# Changing a helical minibinder against a Paenibacillus transposase

The target, an IS3/IS911 family transposase from Paenibacillus (possibly a single domain): MKLWRKGIREKGFAAPAGEQQSEQWSTRDKFLIVVETSTLSEIELAGYCRKKGLYVEQVKSWQENCMQANGGVAQELALAQRREKEREKELKQVKKELQRKESALAETAVLLVLRKKADAIWGPKDEEV

The starting binder, 83 residues long: SKKKVKEKKKEILRIFLAFLAPFMDEKDLEELLDAYEAEDDIDDRIEAVIEVAEGMSPEMREIAEAMREMMERIDREDEEEDS

Folding the sequences together gives this model.
């Protein structure tokens, strides 16, 4: 026959049964709890939860939700940082191109002055009425 | 140490953004990212992001106030360890 294993306490905590634990914590409170627990080891987390009257699985659930939401925001932040770097490169390139065009204009202006001087020396002097 | 505190603040900022995410539309996200990108220093960046979030929705303001309280606590604890 199929033997069933026992002696396994998957609940793991003997905290008093609150009614609807997921609805009792404000988003503000969950944020603070996740921050305080983010650097804790499993042992430290268990101690924290005992002191605060929390269930470890409850906090882990909030941490997991944070990781899923953070993936989307973190991706957008990374894309924004990449776009900023690309704009910076483009701005530098546009500035270099502007400087090259300004130099070319300055050279063209010099050539026009020289051409006018050449015309004054060899150019036609038609003073016909 | 100061390096550990800065890395802790970076992690907390990531958590903060994750908790704001459900309350932000695309326009809110653009404003927040602009504030984030305007600063290079982690403390200035956190302050800029907090100020933007405080001006958005009541839910985001509430989370931003909690973030501000957390930053003040961390700074207070860091000064005590240095003393």
């Amino acid at each position: 026959m199929k033997l069933w294993r026992k002696g396994i306490r998957e609940k793991g905590f003997a905290a008093p049964a609150g009614e609807q634990q997921s609805e009792q914590w404000s988003t503000r409170d969950k944020f603070l709890i996740v921050v305080e627990t983010s650097t804790l080891s499993e042992i430290e987390l268990a101690g924290y939860c005992r002191k605060k009257g929390l269930y470890v699985e409850q906090v882990k659930s909030w941490q997991e939700n944070c990781m899923q939401a953070n993936g989307g925001v973190a991706q957008e932040l990374a894309l924004a940082q990449r776009r900023e770097k690309e704009r910076e490169k483009e701005l530098k390139q546009v500035k270099k191109e502007l400087q090259r065009k300004e130099s070319a204009l300055a050279e063209t202006a010099v050539l026009l002055v020289l051409r006018k001087k050449a015309d004054a020396i060899w150019g036609p002097k038609d003073e016909e009425v | 140490s100061k390096k550990k505190v800065k890395e802790k603040k970076k992690e907390i900022l990531r958590i903060f953004l994750a908790f704001l995410a459900p309350f932000m539309d695309e326009k809110d996200l653009e404003e927040l990212l602009d504030a984030y990108e305007a600063e290079d220093d982690i403390d200035d960046r956190i302050e800029a992001v907090i100020e933007v979030a405080e001006g958005m929705s009541p839910e985001m303001r509430e989370i931003a106030e909690a973030m501000r309280e957390m930053m003040e606590r961390i700074d207070r604890e860091d000064e005590e360890e240095d003393s």

The site was mostly helical. Binder helices 1 and 4 covered a largely nonpolar patch around target Phe31, Val34, Val35 and Cys66, while helix 2 lay along target Glu76, Leu77 and Ala80. All structures and binding effects described here are computed, and however plausible, none was measured. Each variant was made from the working design, the best up to that point.

## The flanks on helices 2 and 4

With tyrosine in place of binder Glu37, predicted binding was essentially unchanged. Glutamate had touched target Ala80 and hydrogen-bonded to the Gln81 backbone. Tyrosine bonded to the target's Leu77 backbone instead and lay against Leu77, Ala80 and Gln81, but the broader contact did not earn it a place.

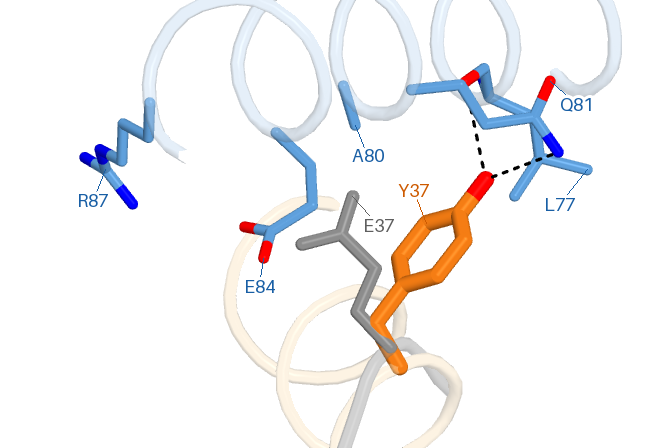
Tyrosine in place of Glu37 near target Leu77, Ala80 and Gln81, with the old side chain gray, the new one orange and target residues blue. In every panel, a dashed line is a polar contact in that particular model; the text counts only contacts that most of the models share.

Aspartate in place of binder Glu69 also left predicted binding about level and was set aside. The shorter acid kept the salt bridge to target Arg28, which apparently tolerated either length.

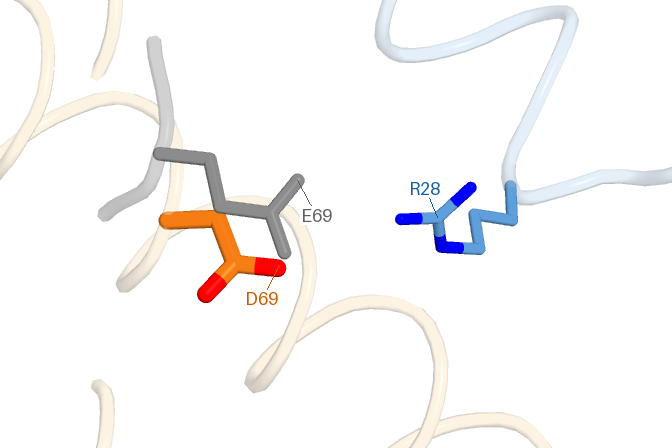
Aspartate in place of Glu69, beside target Arg28.

## The patch around target Phe31

One variant combined valine in place of binder Ile15, leucine in place of Ala66 and glutamine in place of Arg73. It was a poorer predicted binder and could not be placed reliably on the target. Ile15 had contacted target Phe31, Val34, Val35 and Cys66; Ala66 had sat against target Arg28, Phe31 and Leu32; and Arg73 had paired with target Glu36. No single change could be blamed.

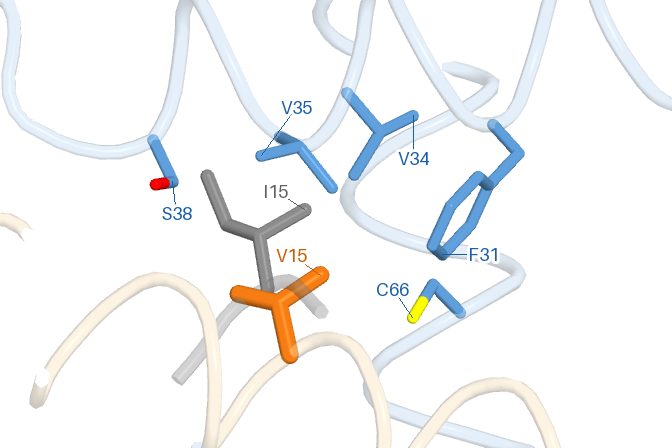
Valine in place of Ile15, with target Phe31, Val34, Val35 and Cys66.

Isoleucine in place of binder Phe19 was predicted to impair binding, and the pose was again uncertain. The ring had reached target Thr27, Lys30, Phe31, Val34 and Cys66, a surface that a smaller, branched side chain probably could not span. Phe19 stayed.

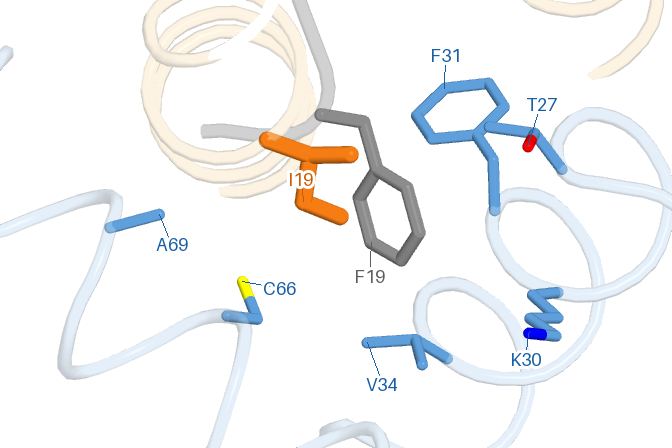
Isoleucine in place of Phe19, laid onto the earlier pose, near target Thr27, Lys30, Phe31 and Val34.

## Along the target helix from Asn65 to Gln81

Leucine in place of binder Glu37 made no real difference to predicted binding and was not kept. It touched target Ala80 and Gln81 without glutamate's hydrogen bond, suggesting that this bond was dispensable.

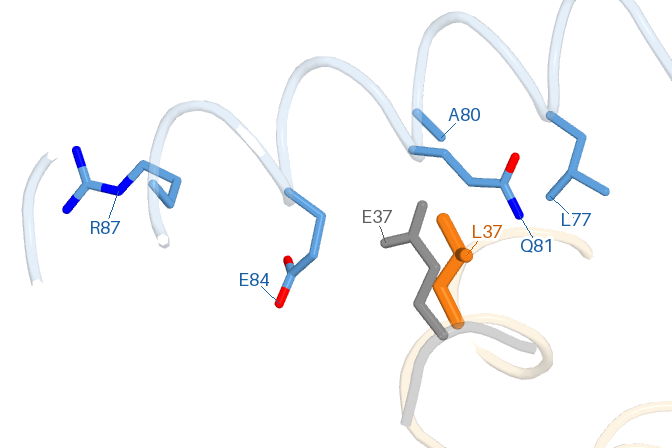
Leucine in place of Glu37, near target Ala80 and Gln81.

Methionine in place of binder Pro22 was expected to enhance affinity. Proline had made no lasting contact, whereas methionine settled against target Asn65, Cys66 and Ala69. Its long, flexible side chain plausibly covered surface that proline could not reach. Elsewhere, binder Glu59 gained a hydrogen bond to target Thr27, and binder Arg73 lost its salt bridge. Met22 entered the working design.

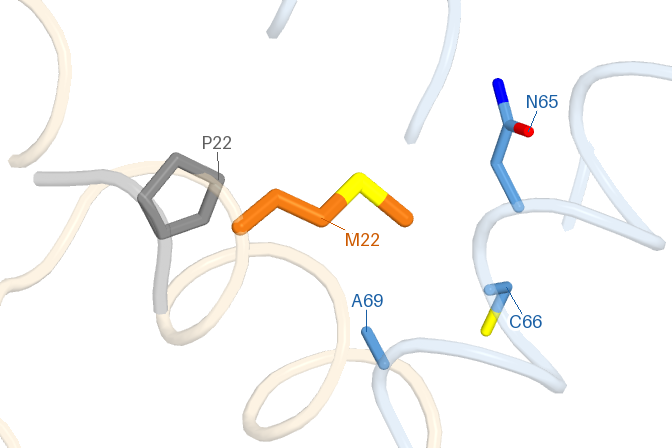
Methionine in place of Pro22, with target Asn65, Cys66 and Ala69.

## Central positions on helices 1 and 2

With tyrosine in place of binder Ile15, predicted binding was sharply reduced, and no dependable pose emerged. Isoleucine had rested on target Phe31 and Val35, where an aromatic ring may have been too bulky. The change was discarded.

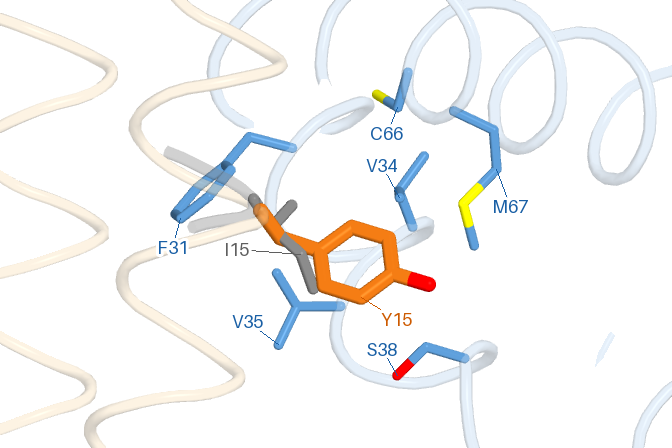
Tyrosine in place of Ile15, near target Phe31, Val34 and Val35.

Alanine in place of binder Glu37 gave a better predicted binder and was carried forward. Glutamate by then touched target Leu77, Ala80 and Gln81; alanine kept the last two, and binder Asp34 gained a salt bridge to target Arg87. A small side chain may have suited this close approach. Removing the charge alone seemed insufficient, since tyrosine and leucine had not helped, though both were tried before Met22 was present.

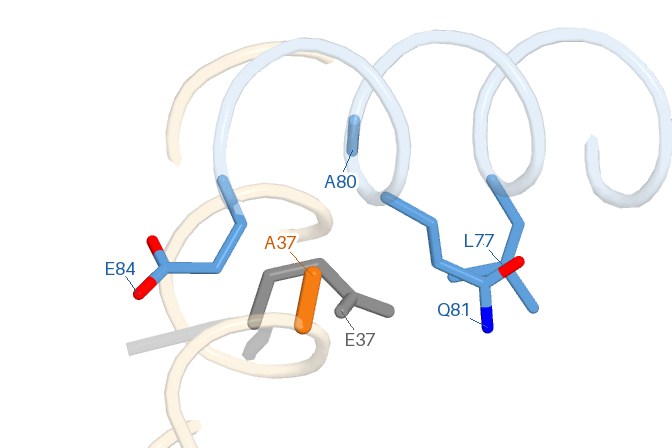
Alanine in place of Glu37, near target Leu77, Ala80 and Gln81.

Valine in place of binder Ala18 was expected to reduce affinity greatly and was dropped. Alanine had lain against target Asn70, and the variant had no trustworthy pose. A branched side chain probably crowded the place where the helices met.

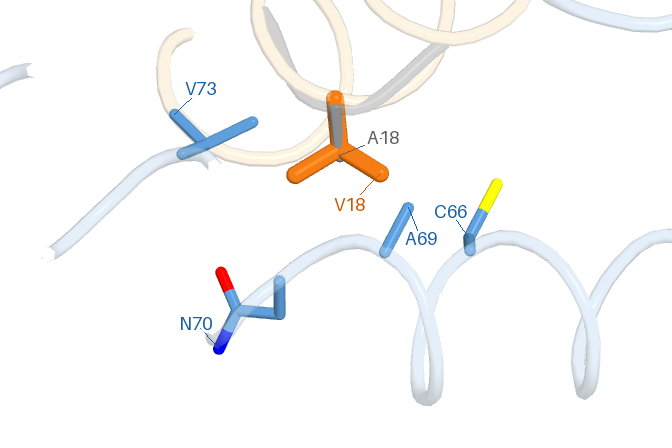
Valine in place of Ala18, with target Cys66, Ala69 and Asn70.

Phenylalanine in place of binder Ile15 was far inferior by the score, so isoleucine stayed. The ring left isoleucine's partner, target Val35, for Val34, Ser38, Cys66 and Met67, and binder Asp34 lost its salt bridge. Together with the tyrosine result, this pointed to ring size or shape as the problem, more than a hydroxyl.

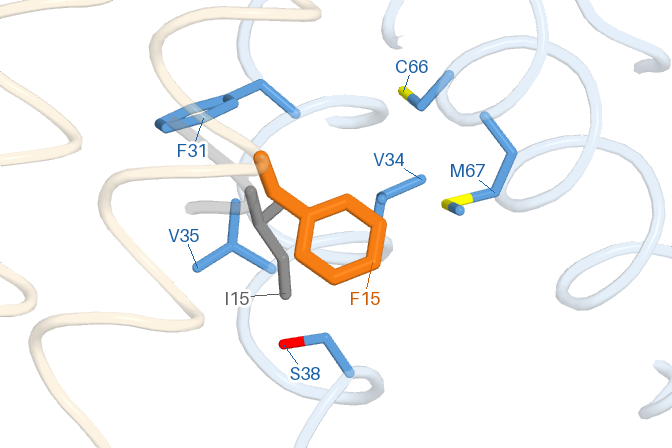
Phenylalanine in place of Ile15, among target Val34, Val35, Ser38, Cys66 and Met67.

Phenylalanine in place of binder Leu17 produced a much poorer predicted binder and was not retained. Leucine had only grazed target Val73. The ring pressed against it, but the binder shifted, with Ala18 losing target Asn70 and Met22 losing target Asn65 and Cys66. The added bulk seemed to disturb the wider fit, despite some new contacts.

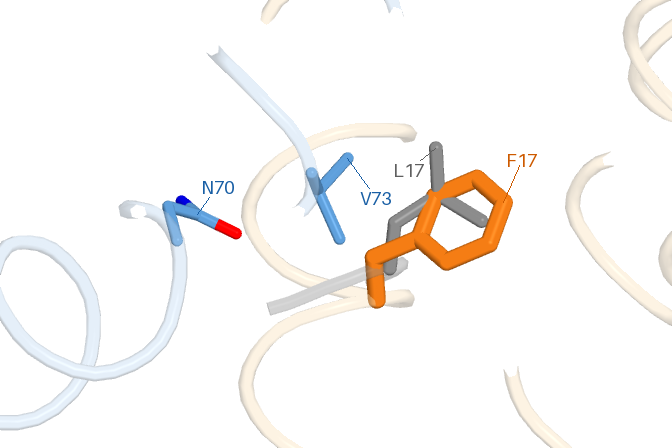
Phenylalanine in place of Leu17 near target Asn70 and Val73, with the old binder laid onto the new pose.

With phenylalanine in place of binder Leu29, predicted binding was improved. Leucine had touched target Glu76, and the ring extended that contact to Val73. Binder Ile15 also regained target Phe31 and Val34. Approached from helix 2, Val73 apparently had room for an aromatic neighbor. Phe29 joined the working design.

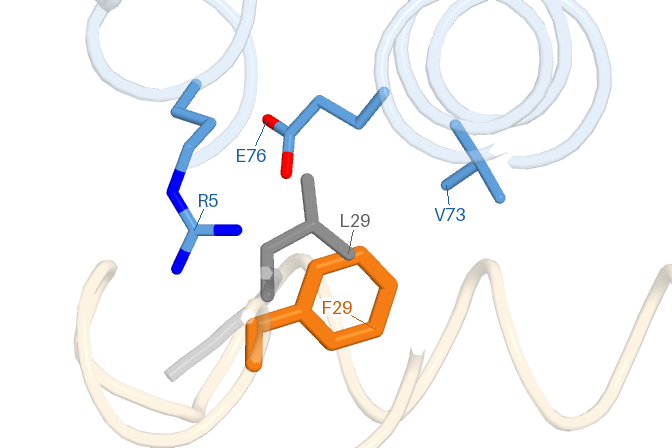
Phenylalanine in place of Leu29, with target Val73 and Glu76.

## The rim of the nonpolar patch and helix 1

Glutamine in place of binder Glu11, glutamate in place of Phe23 and leucine in place of Met70 were together predicted to improve binding, and all three were kept. Gln11 brushed target Ser38, where glutamate had made no steady contact. Glu23 lay against target Thr27, as phenylalanine had. Leu70 kept methionine's contact with target Val35 but not Phe31. These contacts did not explain the gain, and no change could be credited alone.

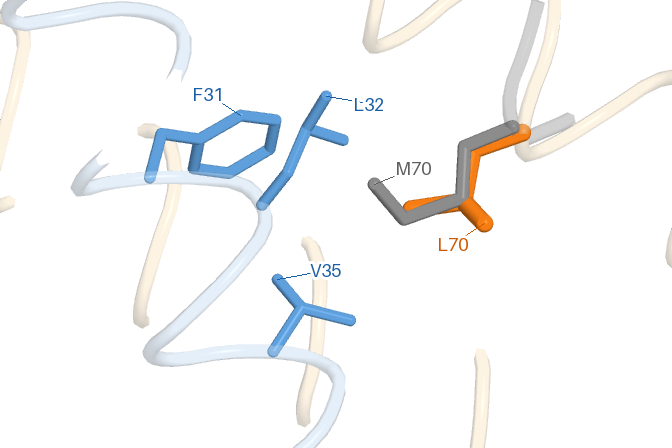
Leucine in place of Met70, near target Phe31, Leu32 and Val35.

Glutamate in place of binder Arg73 left predicted binding about the same and was not adopted. Neither side chain held a contact with the target, which probably explained why reversing the charge mattered so little.

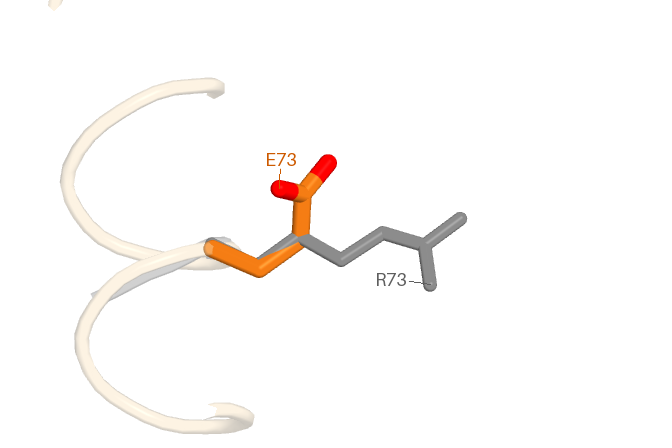
Glutamate in place of Arg73, with no target residue close enough to be drawn.

With glycine in place of binder Ala18, predicted binding was likewise unchanged. Alanine now rested on target Cys66, while glycine only skimmed Cys66, Ala69 and Asn70. Given the valine result, smallness seemed to matter more here than the methyl group's contact. Alanine remained.

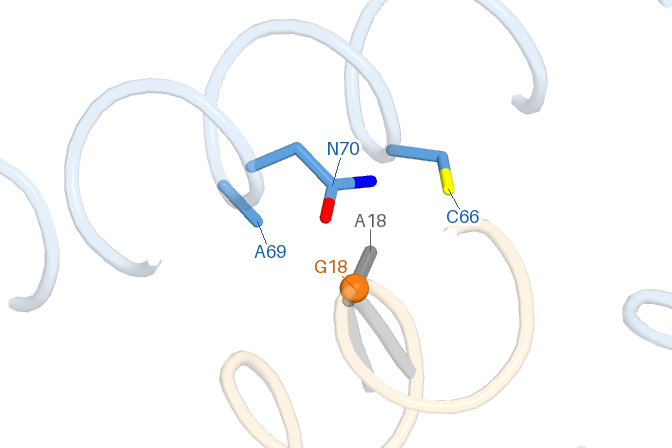
Glycine in place of Ala18, near target Cys66, Ala69 and Asn70.

Arginine in place of binder Lys8 was neither superior nor inferior by the score, so lysine stayed. Lysine had no stable partner, whereas arginine hydrogen-bonded to target Ser38 and the Val35 backbone. At this edge, the new bonds may merely have replaced bonds to water.

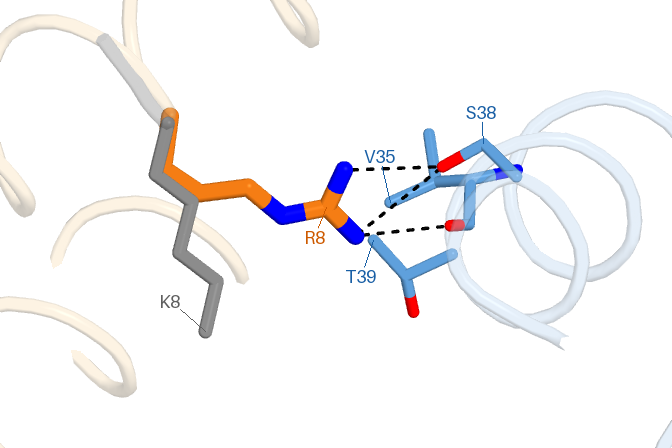
Arginine in place of Lys8, with target Val35, Ser38 and Thr39.

## The whole interface

The best design carried Gln11, Met22, Glu23, Phe29, Ala37 and Leu70. It was a far better predicted binder than the start, with a confidently modelled interface.

Its sequence: SKKKVKEKKKQILRIFLAFLAMEMDEKDFEELLDAYAAEDDIDDRIEAVIEVAEGMSPEMREIAEAMRELMERIDREDEEEDS

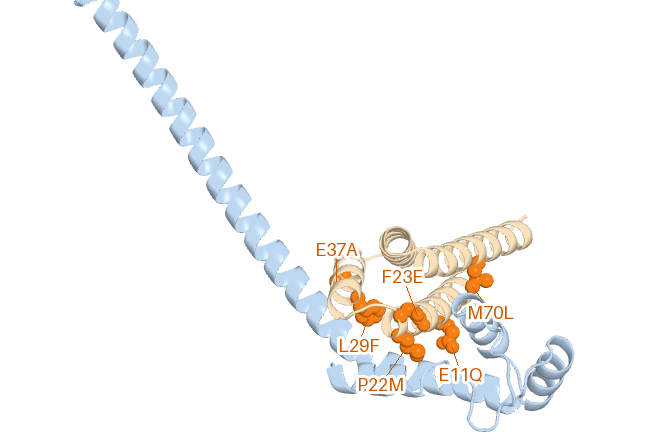
The final complex, with the target pale blue, the binder pale orange and side chains that differ from the start as orange spheres.

The predictions favored a nonpolar center over target Phe31, Val34 and Val35, with isoleucine at binder position 15 and phenylalanine at 19, supported by Ile12, Phe16, Ile63, Met67 and Leu70. Along the target helix from Asn65 to Gln81, they favored a small residue at binder position 18, methionine at 22, an aromatic ring at 29 and alanine at 37.

They argued against rings at binder positions 15 and 17, a branched side chain at 18 and trading the ring at 19 for isoleucine. Extra hydrogen bonds at position 8 and charge reversal at 73 brought no predicted benefit. Overall, the modelled target favored nonpolar side chains sized to the room available, with added bulk only where it left the helices seated.